Variants of a minibinder against lipoprotein signal peptidase

The target was lipoprotein signal peptidase from a Gammaproteobacteria bacterium.

Target sequence: MPVTEPRARLLPWLSIAGLVLVADQLSKWVVVQNLYLGERVDVFSFFGWVRWHNDGAAFSMLSGAGGRWFFVALAAGFGAFIIYELRRLPVNGRLMGWAYALILGGALGNGVDRLAHGYVVDFVLVHYQDWYFPAFNVADASLSAGAACWLWVLLQEYLQQRRARAA

Starting binder sequence: SLLHHILEPTHELRMAHAREKLEDIRERLQAARASGSDEVDDIEREGAEFEDKFARLQIMQAMIAAAA

Modelled complex:
Amino acid sequence: MPVTEPRARLLPWLSIAGLVLVADQLSKWVVVQNLYLGERVDVFSFFGWVRWHNDGAAFSMLSGAGGRWFFVALAAGFGAFIIYELRRLPVNGRLMGWAYALILGGALGNGVDRLAHGYVVDFVLVHYQDWYFPAFNVADASLSAGAACWLWVLLQEYLQQRRARAA
Amino acid sequence: SLLHHILEPTHELRMAHAREKLEDIRERLQAARASGSDEVDDIEREGAEFEDKFARLQIMQAMIAAAA
Repeated sequence: MPVTEPRARLLPWLSIAGLVLVADQLSKWVVVQNLYLGERVDVFSFFGWVRWHNDGAAFSMLSGAGGRWFFVALAAGFGAFIIYELRRLPVNGRLMGWAYALILGGALGNGVDRLAHGYVVDFVLVHYQDWYFPAFNVADASLSAGAACWLWVLLQEYLQQRRARAA
Repeated sequence: SLLHHILEPTHELRMAHAREKLEDIRERLQAARASGSDEVDDIEREGAEFEDKFARLQIMQAMIAAAA
């Protein structure tokens, strides 16, 4: 007889994705209101604010009206996939829940930018001496954190598989 | 971006690992069928679960790349 595991509630994860979206959009709004395009404001020797617009090379072949509908369909499909996976998430799968929520929130943040004005606002500039990290935003940070959570889960599953074979 | 630096190097390793896992499952299934083993159903289930997991992994990678 299979044991029915308690399912994680969907609302907490969607709330985290929503908070990421709000933080991302609010931070971009503040940047747009206070900086002109291309402006750089140095805060520390390693950190500053910028306003750059990233129109996304990956979507350059999708420009125009047809590309917008393709992007909407793609975003809808990814959203449905995330919600389906979150509904099936076991209670002890919290790290995957964080991965899904952070990726969803970041994807929505950049998605809103692309739908609203066709580019993504980047505003965090980090550097060490003459080495510069590509400018990014809250959505990018959330996507990165979610990807890191996801890759960590994959590593733990791989290591568990190896231990099971050795036994 | 940071995502490209993380995801691109691991992509080829993940694909190679998937190919090795699929070949292992195929070999074990063939041997179990040849010997008439009771394990055939379990190995088939393992293969289906791996293919589902691999498909979900590919979807996750596509989402992250598109969103970045």

All structures were predicted, and the binding outcomes were computed from them rather than measured.

Predicted affinity after the binder mutations Leu3Thr/Ala67Ile stood about level with that of the starting design, which remained the incumbent. In helix 1, Thr3 exchanged packing against target Leu143 and Ser144 for a hydrogen bond to Ser144. In helix 2, Ile67 reached target Leu74 and Phe78, but the binder's last three residues lost their backbone hydrogen bonds to the target. These gains and losses may have cancelled.

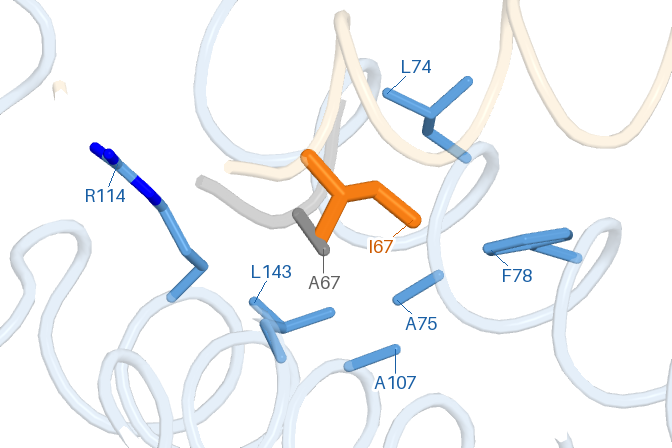
Ala67Ile is shown with the old side chain gray, the new one orange and target residues, including Leu74, Phe78 and Arg114, blue. Here and below, any dashes link polar atoms that lie close in one sampled model; some don't hold up in repeat predictions, and the text doesn't count them.

The Lys21Leu candidate did essentially nothing to predicted binding and was not retained. Lys21, in helix 1, had only grazed target Gln161, and leucine found no lasting partner, so little was apparently at stake.

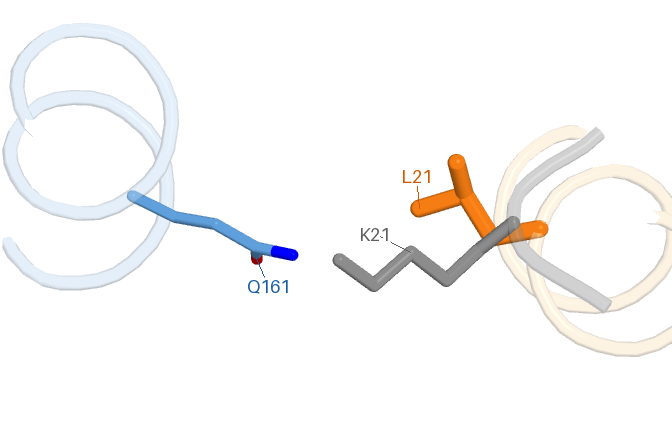
Lys21Leu is shown beside target Gln161.

The modelled complex with Arg56Trp/Ala67Asp was likely far looser than with the incumbent. This candidate could not be placed reliably, so contacts offered no explanation. Removing the salt bridge from Arg56 to target Glu85, or putting a charge beside nonpolar target Ala107 and Leu143, could each have contributed.

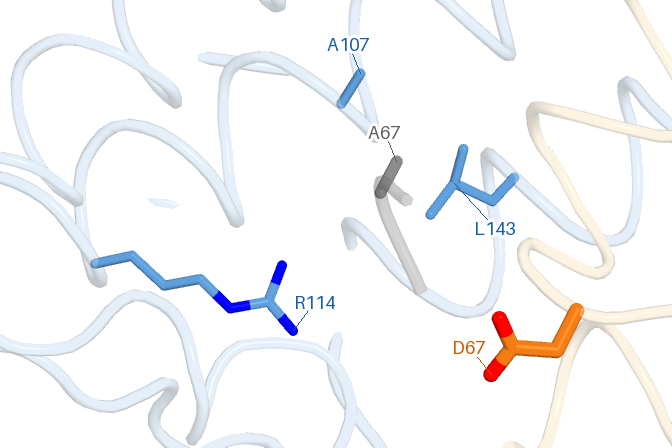
Ala67Asp is laid onto the earlier design's pose near target Ala107, Arg114 and Leu143.

Computed affinity after Met63Leu roughly matched that of the incumbent, which stayed in place. Leucine lay against target Phe78 and Ile82 as methionine had, suggesting that either hydrophobic side chain served at this helix 2 position.

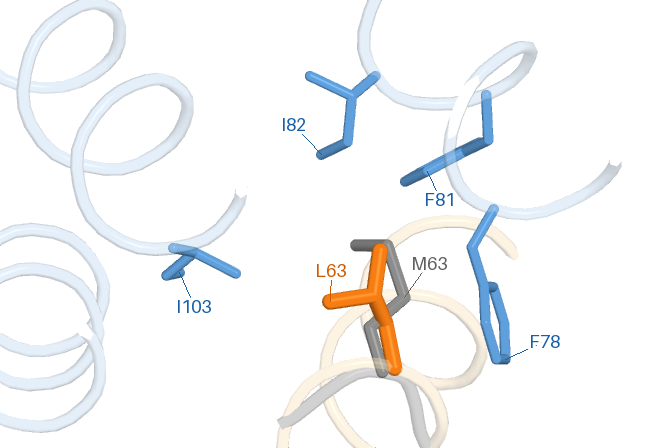
Met63Leu is shown with target Phe78, Phe81, Ile82 and Ile103.

Leu57Lys, also in helix 2, left predicted binding essentially unchanged and was set aside. Lysine preserved the contacts with target Trp150 and Leu154, presumably through its aliphatic stem. The salt bridge between binder Lys53 and target Glu157 disappeared without evident net cost.

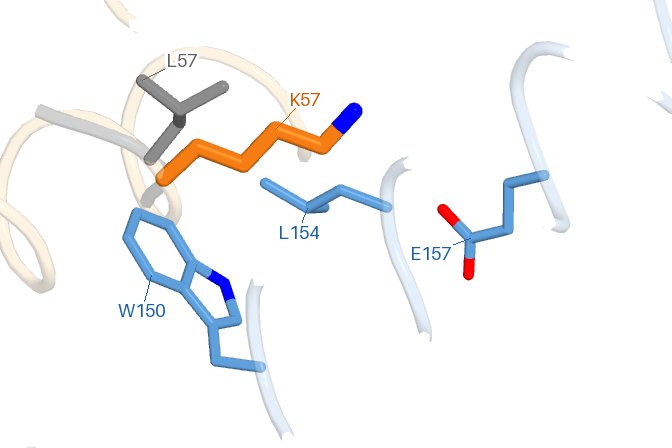
Leu57Lys is shown with target Trp150, Leu154 and Glu157.

The complex bearing Gln61Ala was predicted to be far tighter, and this candidate became the incumbent. Glutamine had made only marginal contact with target Trp150, whereas alanine settled against it. On the other helix, binder Ile6 gained contacts with target Ala147, Ala148 and Leu151, although binder Leu3 and Ile64 lost some packing. Removing a long polar side chain probably let both helices seat more snugly.

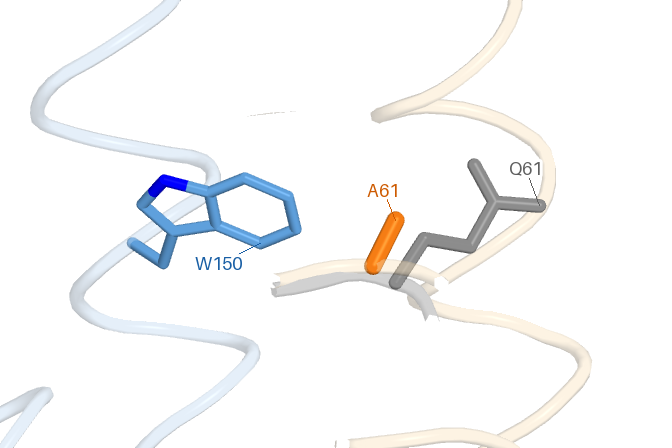
Gln61Ala is shown beside target Trp150.

Predicted affinity after Met63Gly fell below that of the new incumbent. Methionine had covered target Phe78 and Phe81, while glycine scarcely reached Phe78. Binder Met60 and Ile64 picked up contact with that ring, but Ile6 lost target Ser144 and Ala147. In this background, the lost packing or glycine's weak helix propensity may have been responsible.

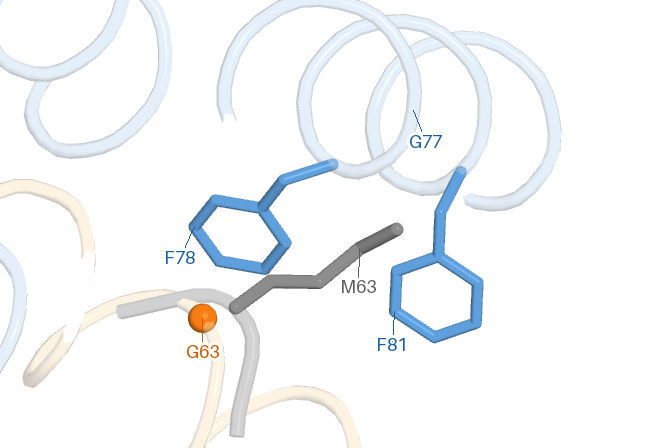
Met63Gly is shown with target Gly77, Phe78 and Phe81.

Ala67Val greatly reduced predicted binding relative to the incumbent. Valine added contacts with target Leu74 and Phe78 but lost the backbone hydrogen bond to target Arg114, and binder Ile6 and Pro9 lost packing. A branched side chain here may have disturbed the binder's seating. Isoleucine had been tolerated alongside Leu3Thr before Gln61Ala was adopted, so the penalty probably depended on context.

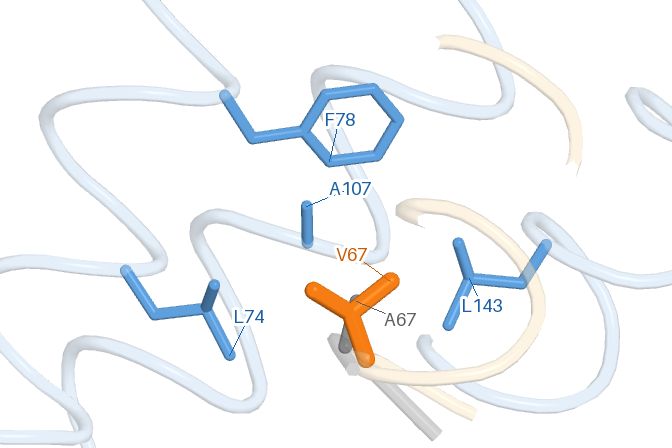
Ala67Val is shown with target Leu74, Phe78, Ala107 and Leu143.

With Leu13Ile/Ala68Glu, the modelled complex was likely much looser than with the incumbent. Leu13, in helix 1, had rested against target Leu154, Leu155 and Tyr158, none of which the differently branched isoleucine held consistently. Terminal Glu68 kept the backbone hydrogen bond to target Arg114. The lost hydrophobic packing offered a plausible cause, but neither mutation was tested alone.

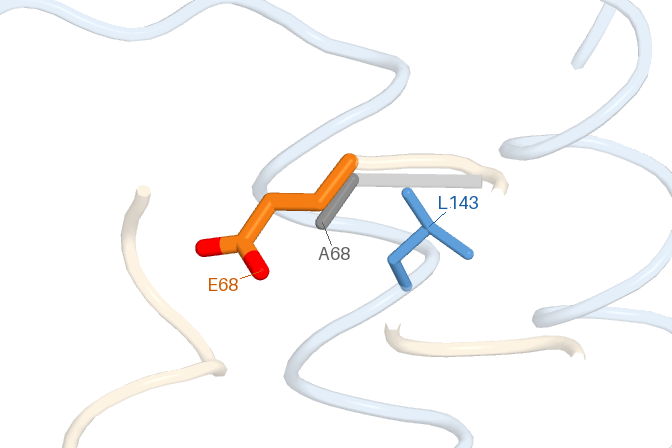
Ala68Glu is shown near target Leu143.

Computed affinity after Arg56Glu stood far below that of the incumbent. This helix 2 position still touched target Phe81, but its salt bridge to target Glu85 gave way to two neighbouring negative charges. Turning attraction into repulsion probably outweighed any relief from removing a positive charge near target Arg88.

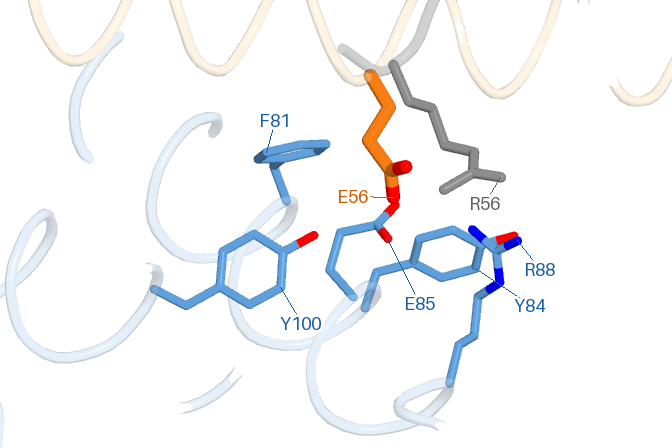
Arg56Glu is shown with target Phe81, Glu85 and Arg88.

Arg56His reduced predicted binding relative to the incumbent, though less severely. Histidine stayed against target Phe81 and formed a hydrogen bond to target Tyr100, but the salt bridge was absent, the binder shifted and its Ile6 lost packing. The smaller penalty was consistent with a largely neutral side chain that neither paired with Glu85 nor repelled it.

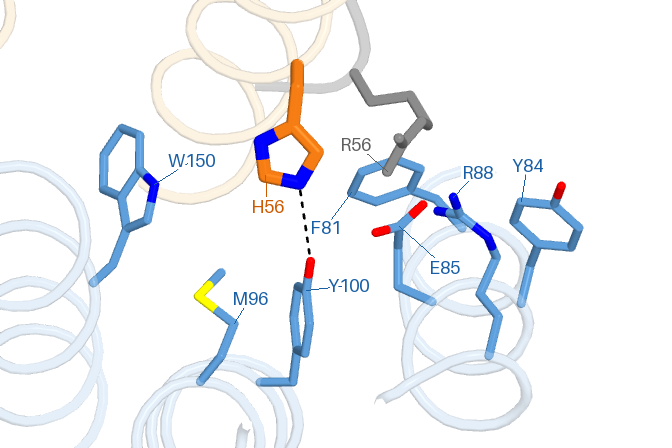
Arg56His is shown with target Phe81, Glu85 and Tyr100.

The complex bearing Pro9Leu was predicted to be tighter, and the mutation joined Gln61Ala in the incumbent. Both residues contacted target Leu151 and no new partner appeared, so the contacts did not explain the gain. Leucine may have steadied helix 1 by supplying the backbone amide hydrogen that proline lacks.

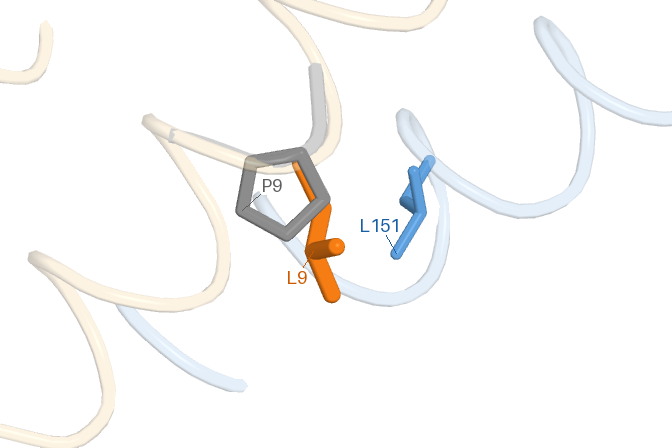
Pro9Leu is shown beside target Leu151.

Predicted affinity after Leu3Met/Asp24Ala was lower than that of this incumbent. Met3 extended beyond target Leu143 to Ser144 and Ala147, while binder Ile6 lost target Ser144 and Ala148. Further along helix 1, Ala24 still touched target Arg165 but could not keep aspartate's salt bridge to it. Either competition with Ile6 or the missing charge pair could have accounted for the decline.

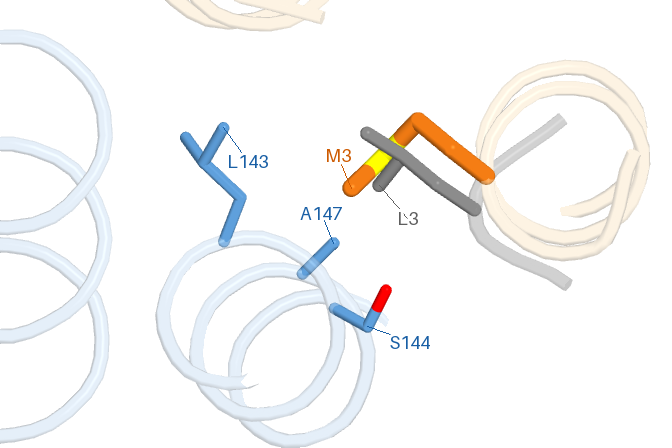
Leu3Met is shown with target Leu143, Ser144 and Ala147.

Lys53Glu weakened computed binding relative to the incumbent. Lysine had linked helix 2 to target Glu157 through a salt bridge, whereas glutamate made no persistent contact, and binder Leu57 lost target Leu154. Because the bridge had vanished harmlessly with Leu57Lys, the reversed charge or lost packing may have mattered more than the bridge itself.

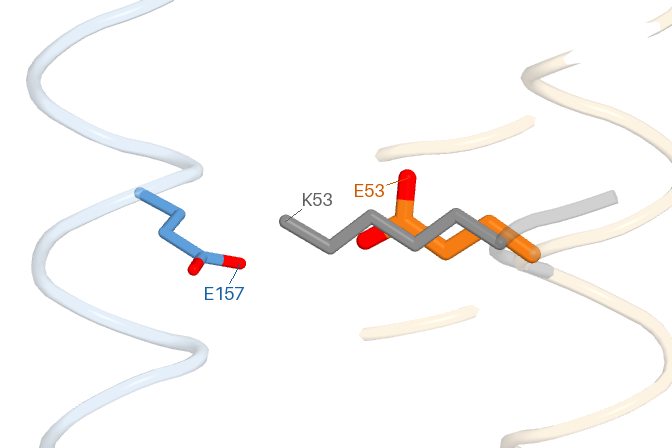
Lys53Glu is shown beside target Glu157.

The modelled complex with Ile6Ala/Glu20Gln was likely far looser than with the incumbent. Ile6 had spanned target Ser144, Ala147, Ala148 and Leu151, while alanine only brushed Ala147. Gln20 retained the hydrogen bond to target Tyr158 and reached Gln161, but gave up the salt bridge to Arg162. Both ends of helix 1 thus lost interactions, and their contributions could not be separated.

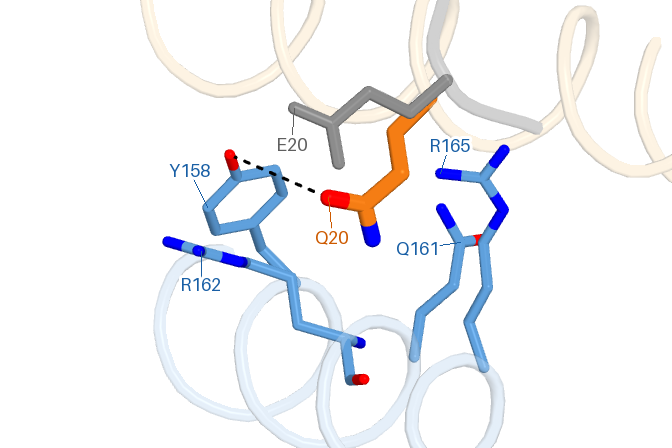
Glu20Gln is shown with target Tyr158, Gln161, Arg162 and Arg165.

Expected affinity after His17Ile/Glu20Asp stood about level with that of the incumbent, which was kept. Ile17 maintained contact with target Tyr158 and traded Glu157 for Leu154. Asp20 moved the hydrogen bond from target Tyr158 to Gln161 and the salt bridge from Arg162 to Arg165. This stretch of the target seemed to offer alternative partners of similar value.

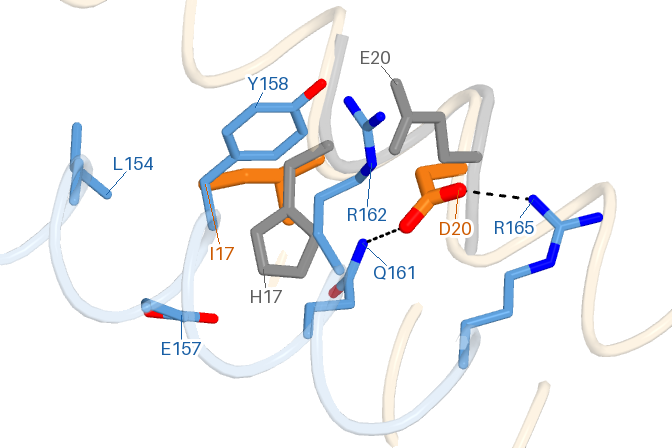
His17Ile/Glu20Asp is shown with target Leu154, Tyr158, Gln161, Arg162 and Arg165.

Leu57Asp/Met63Gly improved predicted binding, and both mutations were carried forward. Asp57 remained against target Trp150 but lost Leu154 and lay near the like charge of Glu157. Gly63 hardly touched target Phe78, which binder Met60 now contacted. These changes did not explain the improvement. Met63Gly alone had been unfavorable in an earlier incumbent, and Leu57Asp was never tested alone, so neither could be credited separately.

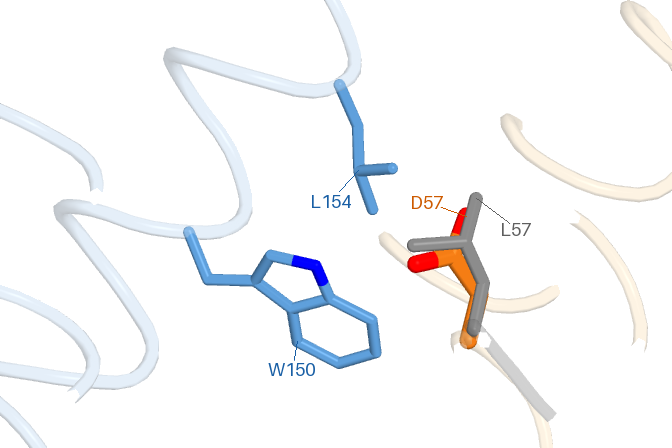
Leu57Asp is shown with target Trp150 and Leu154.

The best design overall carried Pro9Leu/Leu57Asp/Gln61Ala/Met63Gly and was predicted to bind far better than the starting design, with a confidently modelled interface.

Final binder sequence: SLLHHILELTHELRMAHAREKLEDIRERLQAARASGSDEVDDIEREGAEFEDKFARDQIMAAGIAAAA

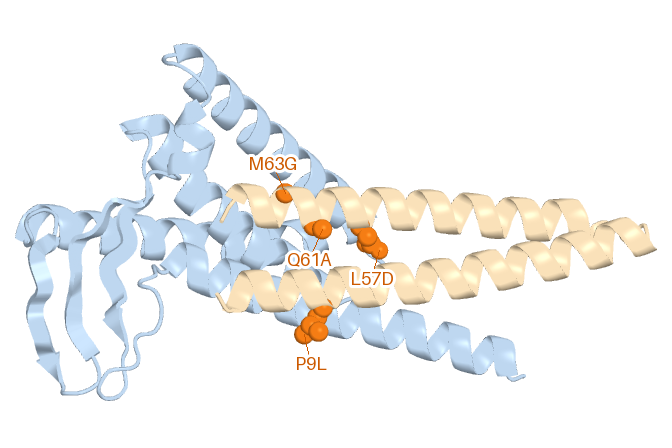
The final complex is shown with the target pale blue, the binder pale orange and side chains that differ from the start as orange spheres.

The predictions favored a binder with a closely fitted hydrophobic face. On helix 1, this meant Ile6 against target Ala147, Ala148 and Leu151, leucine rather than proline at position 9, and Leu13 against target Leu154, Leu155 and Tyr158, although positions 6 and 13 were tested only in double mutants. On helix 2, it meant a small alanine at position 61 against target Trp150, flanked by binder Met60 and Ile64, and alanine at position 67, where the binder's terminal backbone met target Asn110 and Arg114.

Around that face, the predictions favored complementary charges: Arg56 opposite target Glu85, Lys53 opposite target Glu157, and probably acidic residues at positions 20 and 24 near target Arg162 and Arg165. Binder positions 21 and 57 were more permissive. The changes to avoid were charge reversal at 53 or 56, histidine at 56, valine at 67, glycine at 63 without its accompanying mutations, and probably any that pulled Ile6 away from the target.